Engineer: The target is a redoxin family protein from Pasteurellaceae.

Target sequence: MMKKIISLLIMMLSLNSYAQENSHLGHIPLKDLNQNQITLDKYQGKKIYIKAWASWCSICLAGLAEIEEISQKANNDIEIITIVSPGHKGEKTTNQFIEWYKGIESDYPNITVLLDEQGDFIKL

Starting minibinder: QNLVIERELTPVKKDDEDYYDVKETIYDKDTGKILAQATYLVKSKDGMYSNDLLLDENNRLLIYERFIYDGDKLVGVITAYFQ

Here is the predicted structure of the unmutated complex.
């Protein structure tokens, strides 16, 4: 019982960091591939399916064709986007990622790629 | 409907390598209900992972999934539902 109370106090300090970010995701700062600033508020009024991925993740790379097919077939009620986090968790820097993605972009014309350069999304 | 993610890291050795055994709990802050739990091994305290999300029309979470990697090998999946 005492160990639970102490653990809850430690958990509450950690929870404040996570809880503030998880409730309202519409204002997380993102960039498009041209480095224009955007937030998910752009998509307000639709459900949003977000696929996070990374250039180092071979399973994620293998799945891009499926995301492309789903994005071609998505109806007007849902937005399908992908997010990478340049400079975080082993990902390329922003400019390196954009240059690398240009090399495969023609295979995925319907995939939306947004950049979580500040890392606020990946910390969720 | 507020998601809370809690992680507890325990150092372990496996095959003469240093890992962390991570216990992750995802729960609803308002009710305290546990939505998902997982245990997974990572070689780094910070771990490698990616998240998939489904948001409603007001940018609130409906589904949270976390994919946990050892290198590029998928070793764990955590799913939480918010409705």
């Amino acid at each position: 019982m005492m160990k639970k109370i102490i653990s809850l106090l430690i958990m509450m300090l950690s929870l404040n960091s996570y809880a503030q970010e998880n409730s309202h995701l519409g204002h997380i700062p993102l960039k498009d591939l041209n480095q224009n600033q955007i937030t998910l508020d752009k998509y307000q009024g639709k459900k949003i399916y977000i696929k996070a991925w990374a250039s180092w993740c071979s399973i994620c790379l293998a799945g891009l064709a499926e995301i492309e097919e789903i994005s071609q077939k998505a109806n007007n009620d849902i937005e399908i986007i992908t997010i990478v986090s340049p400079g975080h968790k082993g990902e390329k820097t922003t400019n390196q990622f954009i240059e690398w993605y240009k090399g495969i972009e023609s295979d995925y014309p319907n995939i939306t790629v947004l950049l979580d350069e500040q890392g606020d999304f990946i910390k969720l | 409907q507020n998601l809370v993610i809690e992680r507890e890291l325990t150092p372990v050795k496996k095959d003469d390598e240093d890992y962390y055994d991570v216990k992750e709990t995802i729960y609803d802050k308002d009710t305290g209900k546990i939505l998902a739990q997982a245990t997974y091994l990572v070689k780094s305290k910070d771990g490698m992972y990616s998240n998939d999300l489904l948001l409603d029309e007001n940018n609130r979470l409906l589904i949270y999934e976390r994919f946990i990697y050892d290198g590029d090998k998928l070793v764990g999946v955590i799913t939480a539902y918010f409705q």

Analyst: All structures and binding outcomes here are computed predictions, not measurements.

Engineer: What does the binder replacement p.Asn59Tyr do?

Analyst: It is predicted to be helpful, and this candidate becomes the reference, the design that subsequent replacements build on and are compared with. In a binder loop, Asn59 rests against target Leu40 and hydrogen-bonds to Asp41. Tyrosine keeps both and also reaches target His24, Gly26 and Ile48. Its ring probably covers this patch better, although binder Leu53 and Leu55 lose some packing.

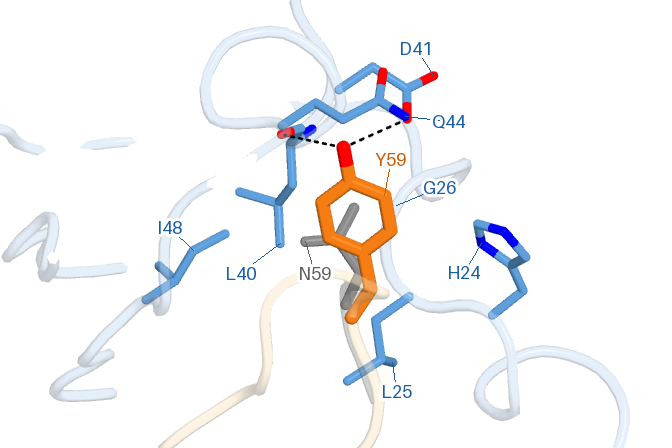
Binder p.Asn59Tyr, old side chain gray and new orange, with target His24, Leu25, Gly26, Leu40, Asp41, Gln44 and Ile48 in blue. Throughout, dashed lines are the polar contacts of just the one model drawn; the text follows the consensus of the predictions, so the two can differ.

Engineer: How about p.Asp52Ala + p.Tyr69Asn?

Analyst: That scores far below the reference. Asp52, in binder strand 4, has a salt bridge to target Lys51 and a hydrogen bond to target Tyr49, while Tyr69 in strand 5 lies against target Cys57 and Ile59. The candidate cannot be placed reliably on the target. Losing either the charge or the ring could be responsible.

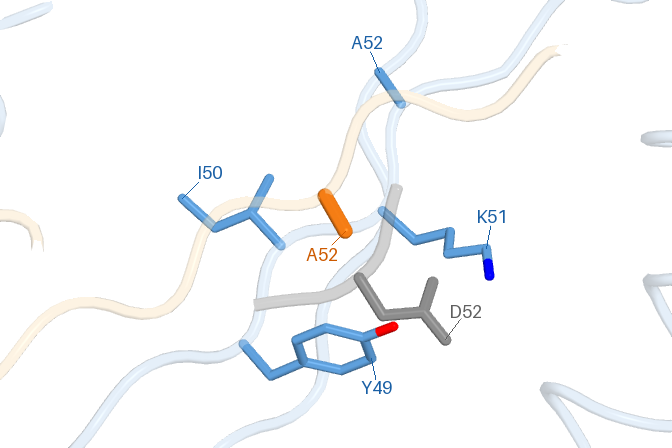
Binder p.Asp52Ala with target Tyr49, Ile50, Lys51 and Ala52.

Engineer: And p.Asn2Asp + p.Asn51His?

Analyst: A predicted gain, so both are carried forward. Binder position 51, in strand 4, keeps its backbone pairing with target Ala52, and histidine adds packing against target Ala52 and Ile122 and a hydrogen bond to the Phe121 backbone. Binder loop residue 2 goes from grazing target Ala19 and Gln20 to having no lasting contact. Histidine seems the likelier contributor, but the replacements come together and the binder also shifts.

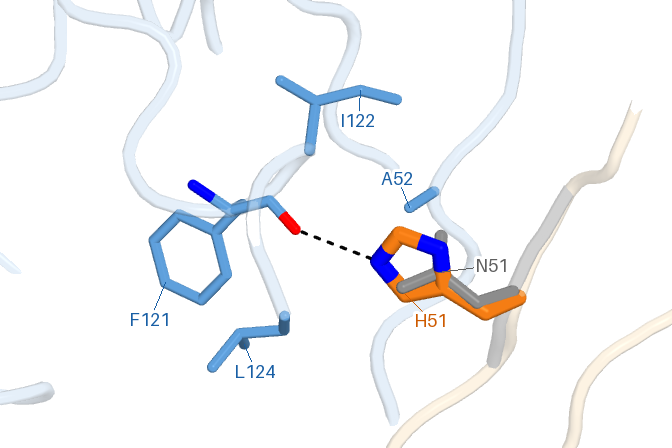
Binder p.Asn51His, the old binder overlaid on the new pose, with target Ala52, Phe121, Ile122 and Leu124.

Engineer: What happens with p.Glu24Gln?

Analyst: It is expected to hurt badly. Neither side chain at this site in binder strand 2 holds on to the target. The binder moves, and its Leu53 loses target Leu124, but the contacts do not explain so large a drop.

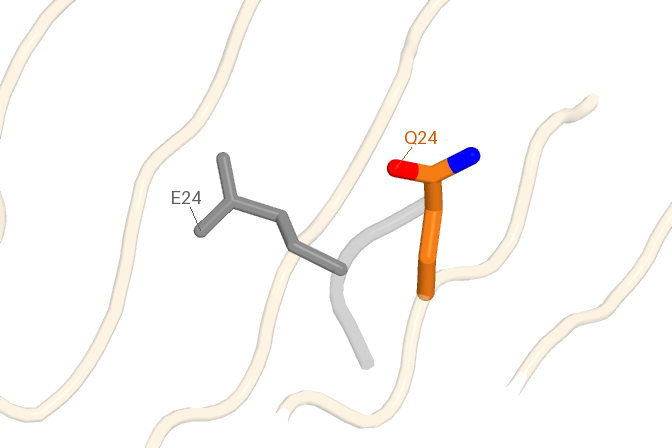
Binder p.Glu24Gln, the old binder overlaid on the new pose, with no target residue near enough to draw.

Engineer: What about p.Glu65Pro?

Analyst: It underperforms by a wide margin in silico. Glu65, in binder strand 5, only brushes target Lys4 and Leu8, yet with proline no dependable binding arrangement emerges. Proline lacks a backbone amide hydrogen and restricts backbone shape, so it may disrupt the binder's sheet.

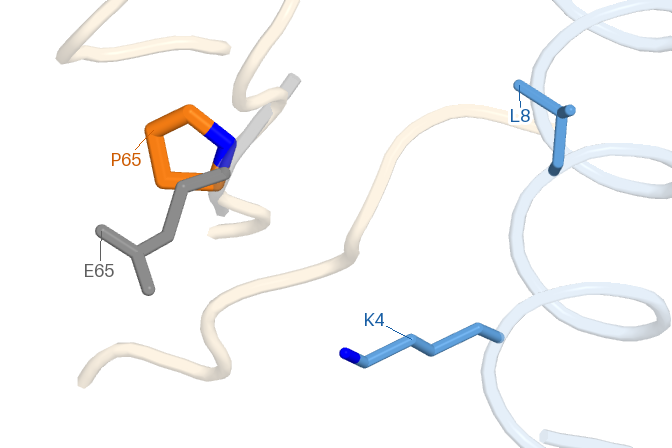
Binder p.Glu65Pro with target Lys4 and Leu8.

Engineer: How does p.Tyr59Asn fare?

Analyst: The reversal is a large predicted loss. The binder's loop tyrosine lies against target Leu25, Gly26, Leu40 and Ile48. In a shifted pose, asparagine packs only against Gly26, though it still hydrogen-bonds to Asp41 and adds a bond to the Leu40 backbone. This suggests that hydrogen bonds here cannot make up for the ring's coverage.

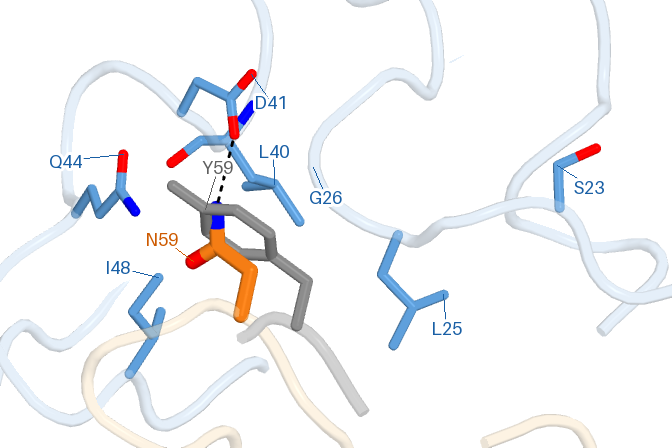
Binder p.Tyr59Asn with target Ser23, Leu25, Gly26, Leu40, Asp41, Gln44 and Ile48.

Engineer: And p.Leu54Asp + p.Gln83Leu?

Analyst: The pair is predicted to be very harmful. Leu54, in binder strand 4, sits against target Met12 and Tyr49, whereas the binder's terminal Gln83 has no stable partner. The candidate's placement is too uncertain to give contacts. A charge against that largely nonpolar surface is a plausible cause, though its effect is not isolated.

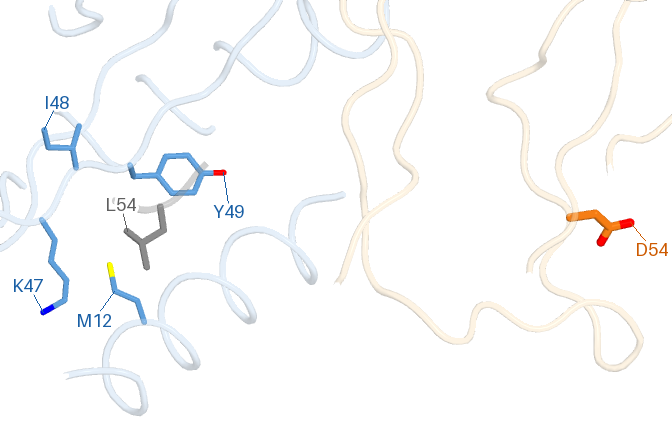
Binder p.Leu54Asp, the candidate overlaid on the earlier pose, with target Met12, Lys47, Ile48 and Tyr49.

Engineer: What comes of p.Glu17Lys + p.Leu53Phe?

Analyst: This candidate outperforms the reference in silico and takes its place. In binder strand 4, Phe53 keeps leucine's backbone pairing with target Ile50 and its packing against Ile50, Phe121 and Leu124. The larger ring may fill that hydrophobic patch better, even as binder His51 loses packing and Tyr64 loses its hydrogen bond to the target Leu124 backbone. Binder residue 17, in strand 2, has no persistent contact either way, but its charge reversal could still contribute.

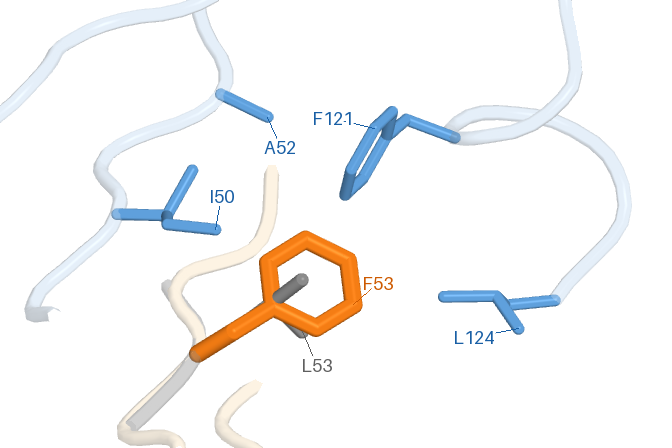
Binder p.Leu53Phe with target Ile50, Ala52, Phe121 and Leu124.

Engineer: How about p.Asp2Glu?

Analyst: It is predicted to be harmless but no better, so the reference stays. Asp2 in the binder loop just grazes target His24, and glutamate, longer but equally charged, finds no regular partner.

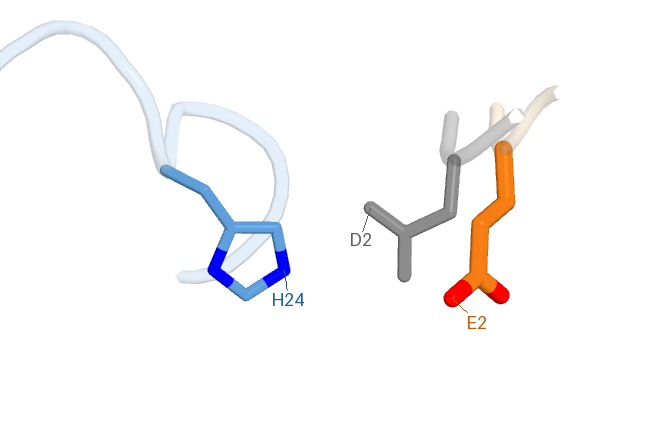
Binder p.Asp2Glu with target His24.

Engineer: What does p.Leu55Ile + p.Leu62Phe do?

Analyst: It scores far below the reference. In binder strand 4, Ile55 retains leucine's contacts with target Leu25 and Ile50 and its backbone pairing with Ile48. In strand 5, Phe62 gives up leucine's contact with target Lys47, and binder Tyr59 also loses target Ile48. Both replacements remain hydrophobic, so shape probably matters, though either could be at fault.

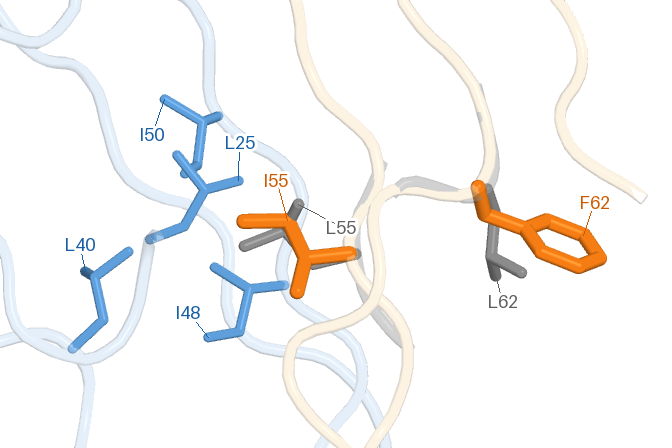
Binder p.Leu55Ile + p.Leu62Phe, the old binder overlaid on the new pose, with target Leu25, Leu40, Ile48 and Ile50.

Engineer: And p.Tyr64Phe?

Analyst: That is expected to help, and it joins the reference. Tyr64 in binder strand 5 now only skims target Leu124, whereas phenylalanine settles against it. With its hydrogen bond to the target already gone, the hydroxyl may be a poor fit beside leucine. Binder His51 also gains packing with target Ile122 and Leu124, and the binder's Gly47 backbone bonds to target Lys89, while binder Asp52 loses packing with target Lys51.

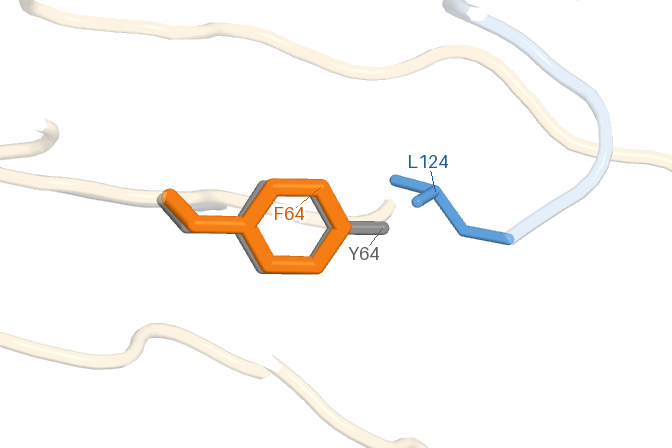
Binder p.Tyr64Phe with target Leu124.

Engineer: What about p.Leu3Phe?

Analyst: It scores about level with the reference and is not kept. In binder strand 1, the ring turns a glancing touch on target Leu124 into packing, but binder Tyr59 loses its hydrogen bond to target Asp41. The effects may cancel.

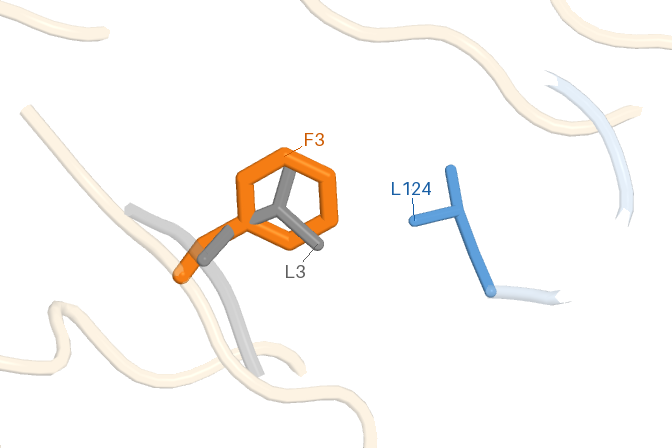
Binder p.Leu3Phe with target Leu124.

Engineer: How does p.Met48Leu + p.Leu54Val fare?

Analyst: There is no clear predicted gain or loss, and the reference stands. Both sit in binder strand 4. Leu48 meets target Trp56 as methionine does, while the shorter Val54 trades packing against target Tyr49 for light contact with Ile48 and Tyr49. These sites appear to tolerate modest nonpolar swaps.

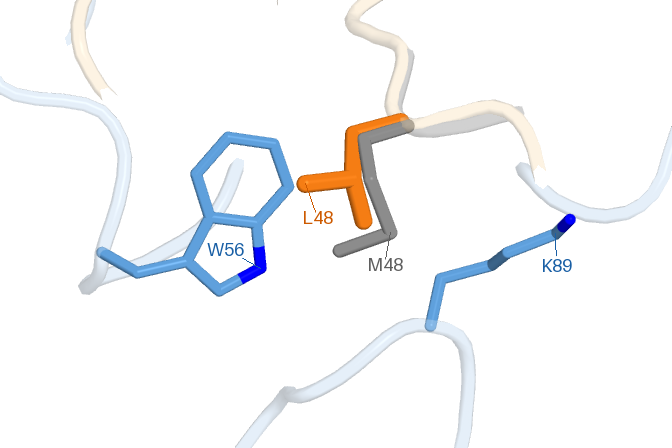
Binder p.Met48Leu, the old binder overlaid on the new pose, with target Trp56 and Lys89.

Engineer: And p.His51Asp + p.Tyr59Asn?

Analyst: Together they are expected to hurt greatly. Binder Asp51 keeps the backbone pairing with target Ala52 but loses histidine's bond to Phe121 and packing against Ile122 and Leu124. Binder Asn59 still bonds to target Asp41 but loses Ser23 and Ile48, and the pose changes. Since p.Tyr59Asn alone is a large predicted loss in an earlier reference, the aspartate's share is unclear.

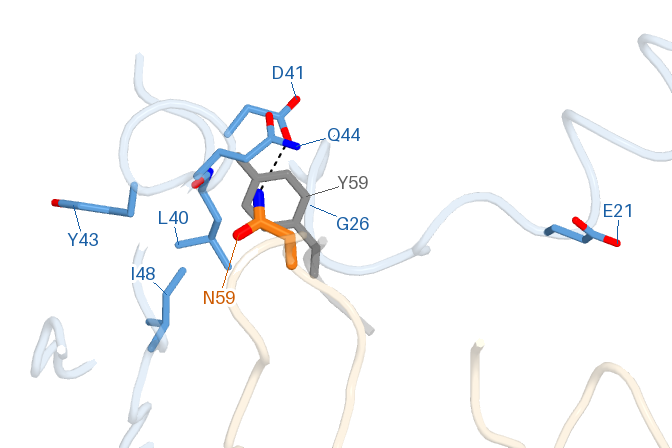
Binder p.Tyr59Asn with target Glu21, Gly26, Leu40, Asp41, Tyr43, Gln44 and Ile48.

Engineer: What happens with p.Ile5Val + p.Leu54Phe?

Analyst: The candidate performs much like the reference in silico and is not adopted. In binder strand 1, Val5 preserves isoleucine's contact with target Leu124. Binder Phe54 keeps target Tyr49 and extends to Leu8, Leu9 and Met12. A broader contact surface therefore need not improve predicted binding.

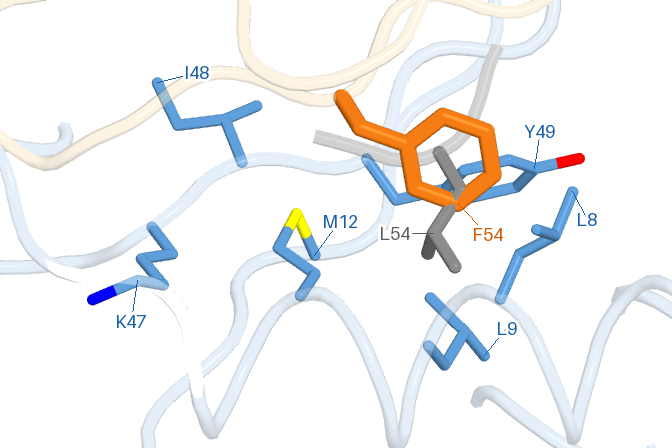
Binder p.Leu54Phe with target Leu8, Leu9, Met12, Lys47, Ile48 and Tyr49.

Engineer: How about p.Phe53Arg + p.Glu57Tyr?

Analyst: A large predicted loss, with no trustworthy pose. Binder Phe53 sits among target Ile50, Phe121 and Leu124, and binder loop residue Glu57 touches target Gly45 and Lys46 and forms a salt bridge with Lys47. Arginine would bring charge into a hydrophobic patch, and tyrosine cannot keep the salt bridge. Either could explain the result.

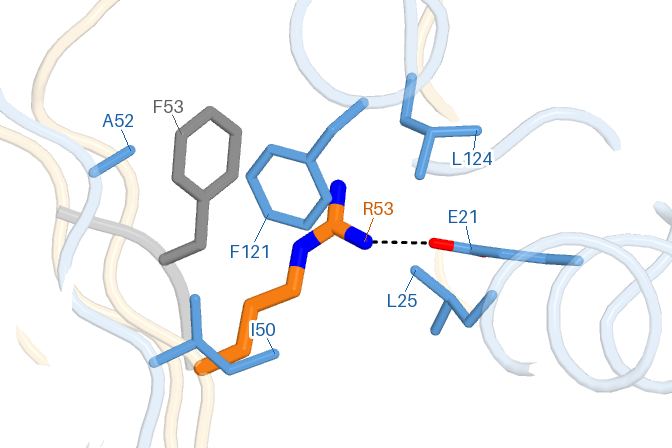
Binder p.Phe53Arg with target Glu21, Leu25, Ile50, Ala52, Phe121 and Leu124.

Engineer: Which design comes out best overall?

Analyst: The one carrying p.Asn2Asp + p.Glu17Lys + p.Asn51His + p.Leu53Phe + p.Asn59Tyr + p.Tyr64Phe. It scores far above the start, and its interface is predicted with confidence.

Final sequence: QDLVIERELTPVKKDDKDYYDVKETIYDKDTGKILAQATYLVKSKDGMYSHDFLLDENYRLLIFERFIYDGDKLVGVITAYFQ

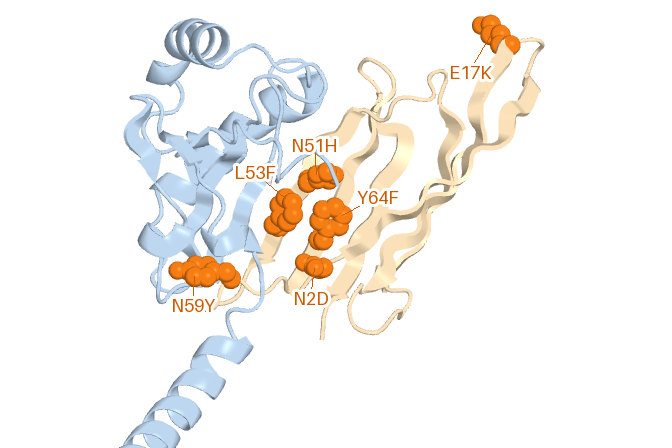
The whole final complex, target pale blue and binder pale orange, with side chains that differ from the start as orange spheres.

Engineer: What does this target want from a binder?

Analyst: The predictions favor a strand that pairs with the target's own, joining the backbones of binder positions 51, 53 and 55 to target Ala52, Ile50 and Ile48. The clearest side-chain preferences are tyrosine at binder 59, covering target Gly26, Leu40 and Ile48 while bonding to Asp41, and phenylalanine at binder 64, against target Leu124. Binder His51 and Phe53 appear to suit the nonpolar patch around target Phe121 and Leu124, though each arrives with another replacement.

On similarly paired evidence, the predictions favor keeping binder Asp52 and Glu57 opposite target Lys51 and Lys47, the binder's leucines at 55 and 62, and its Tyr69 against target Trp56, Cys57 and Ile59. Binder positions 48 and 54 accept other nonpolar side chains.

They disfavor asparagine at binder 59, proline at 65 and, less certainly, charge at 53 or 54. They also favor leaving binder Glu24 alone, even though it has no lasting contact with the target.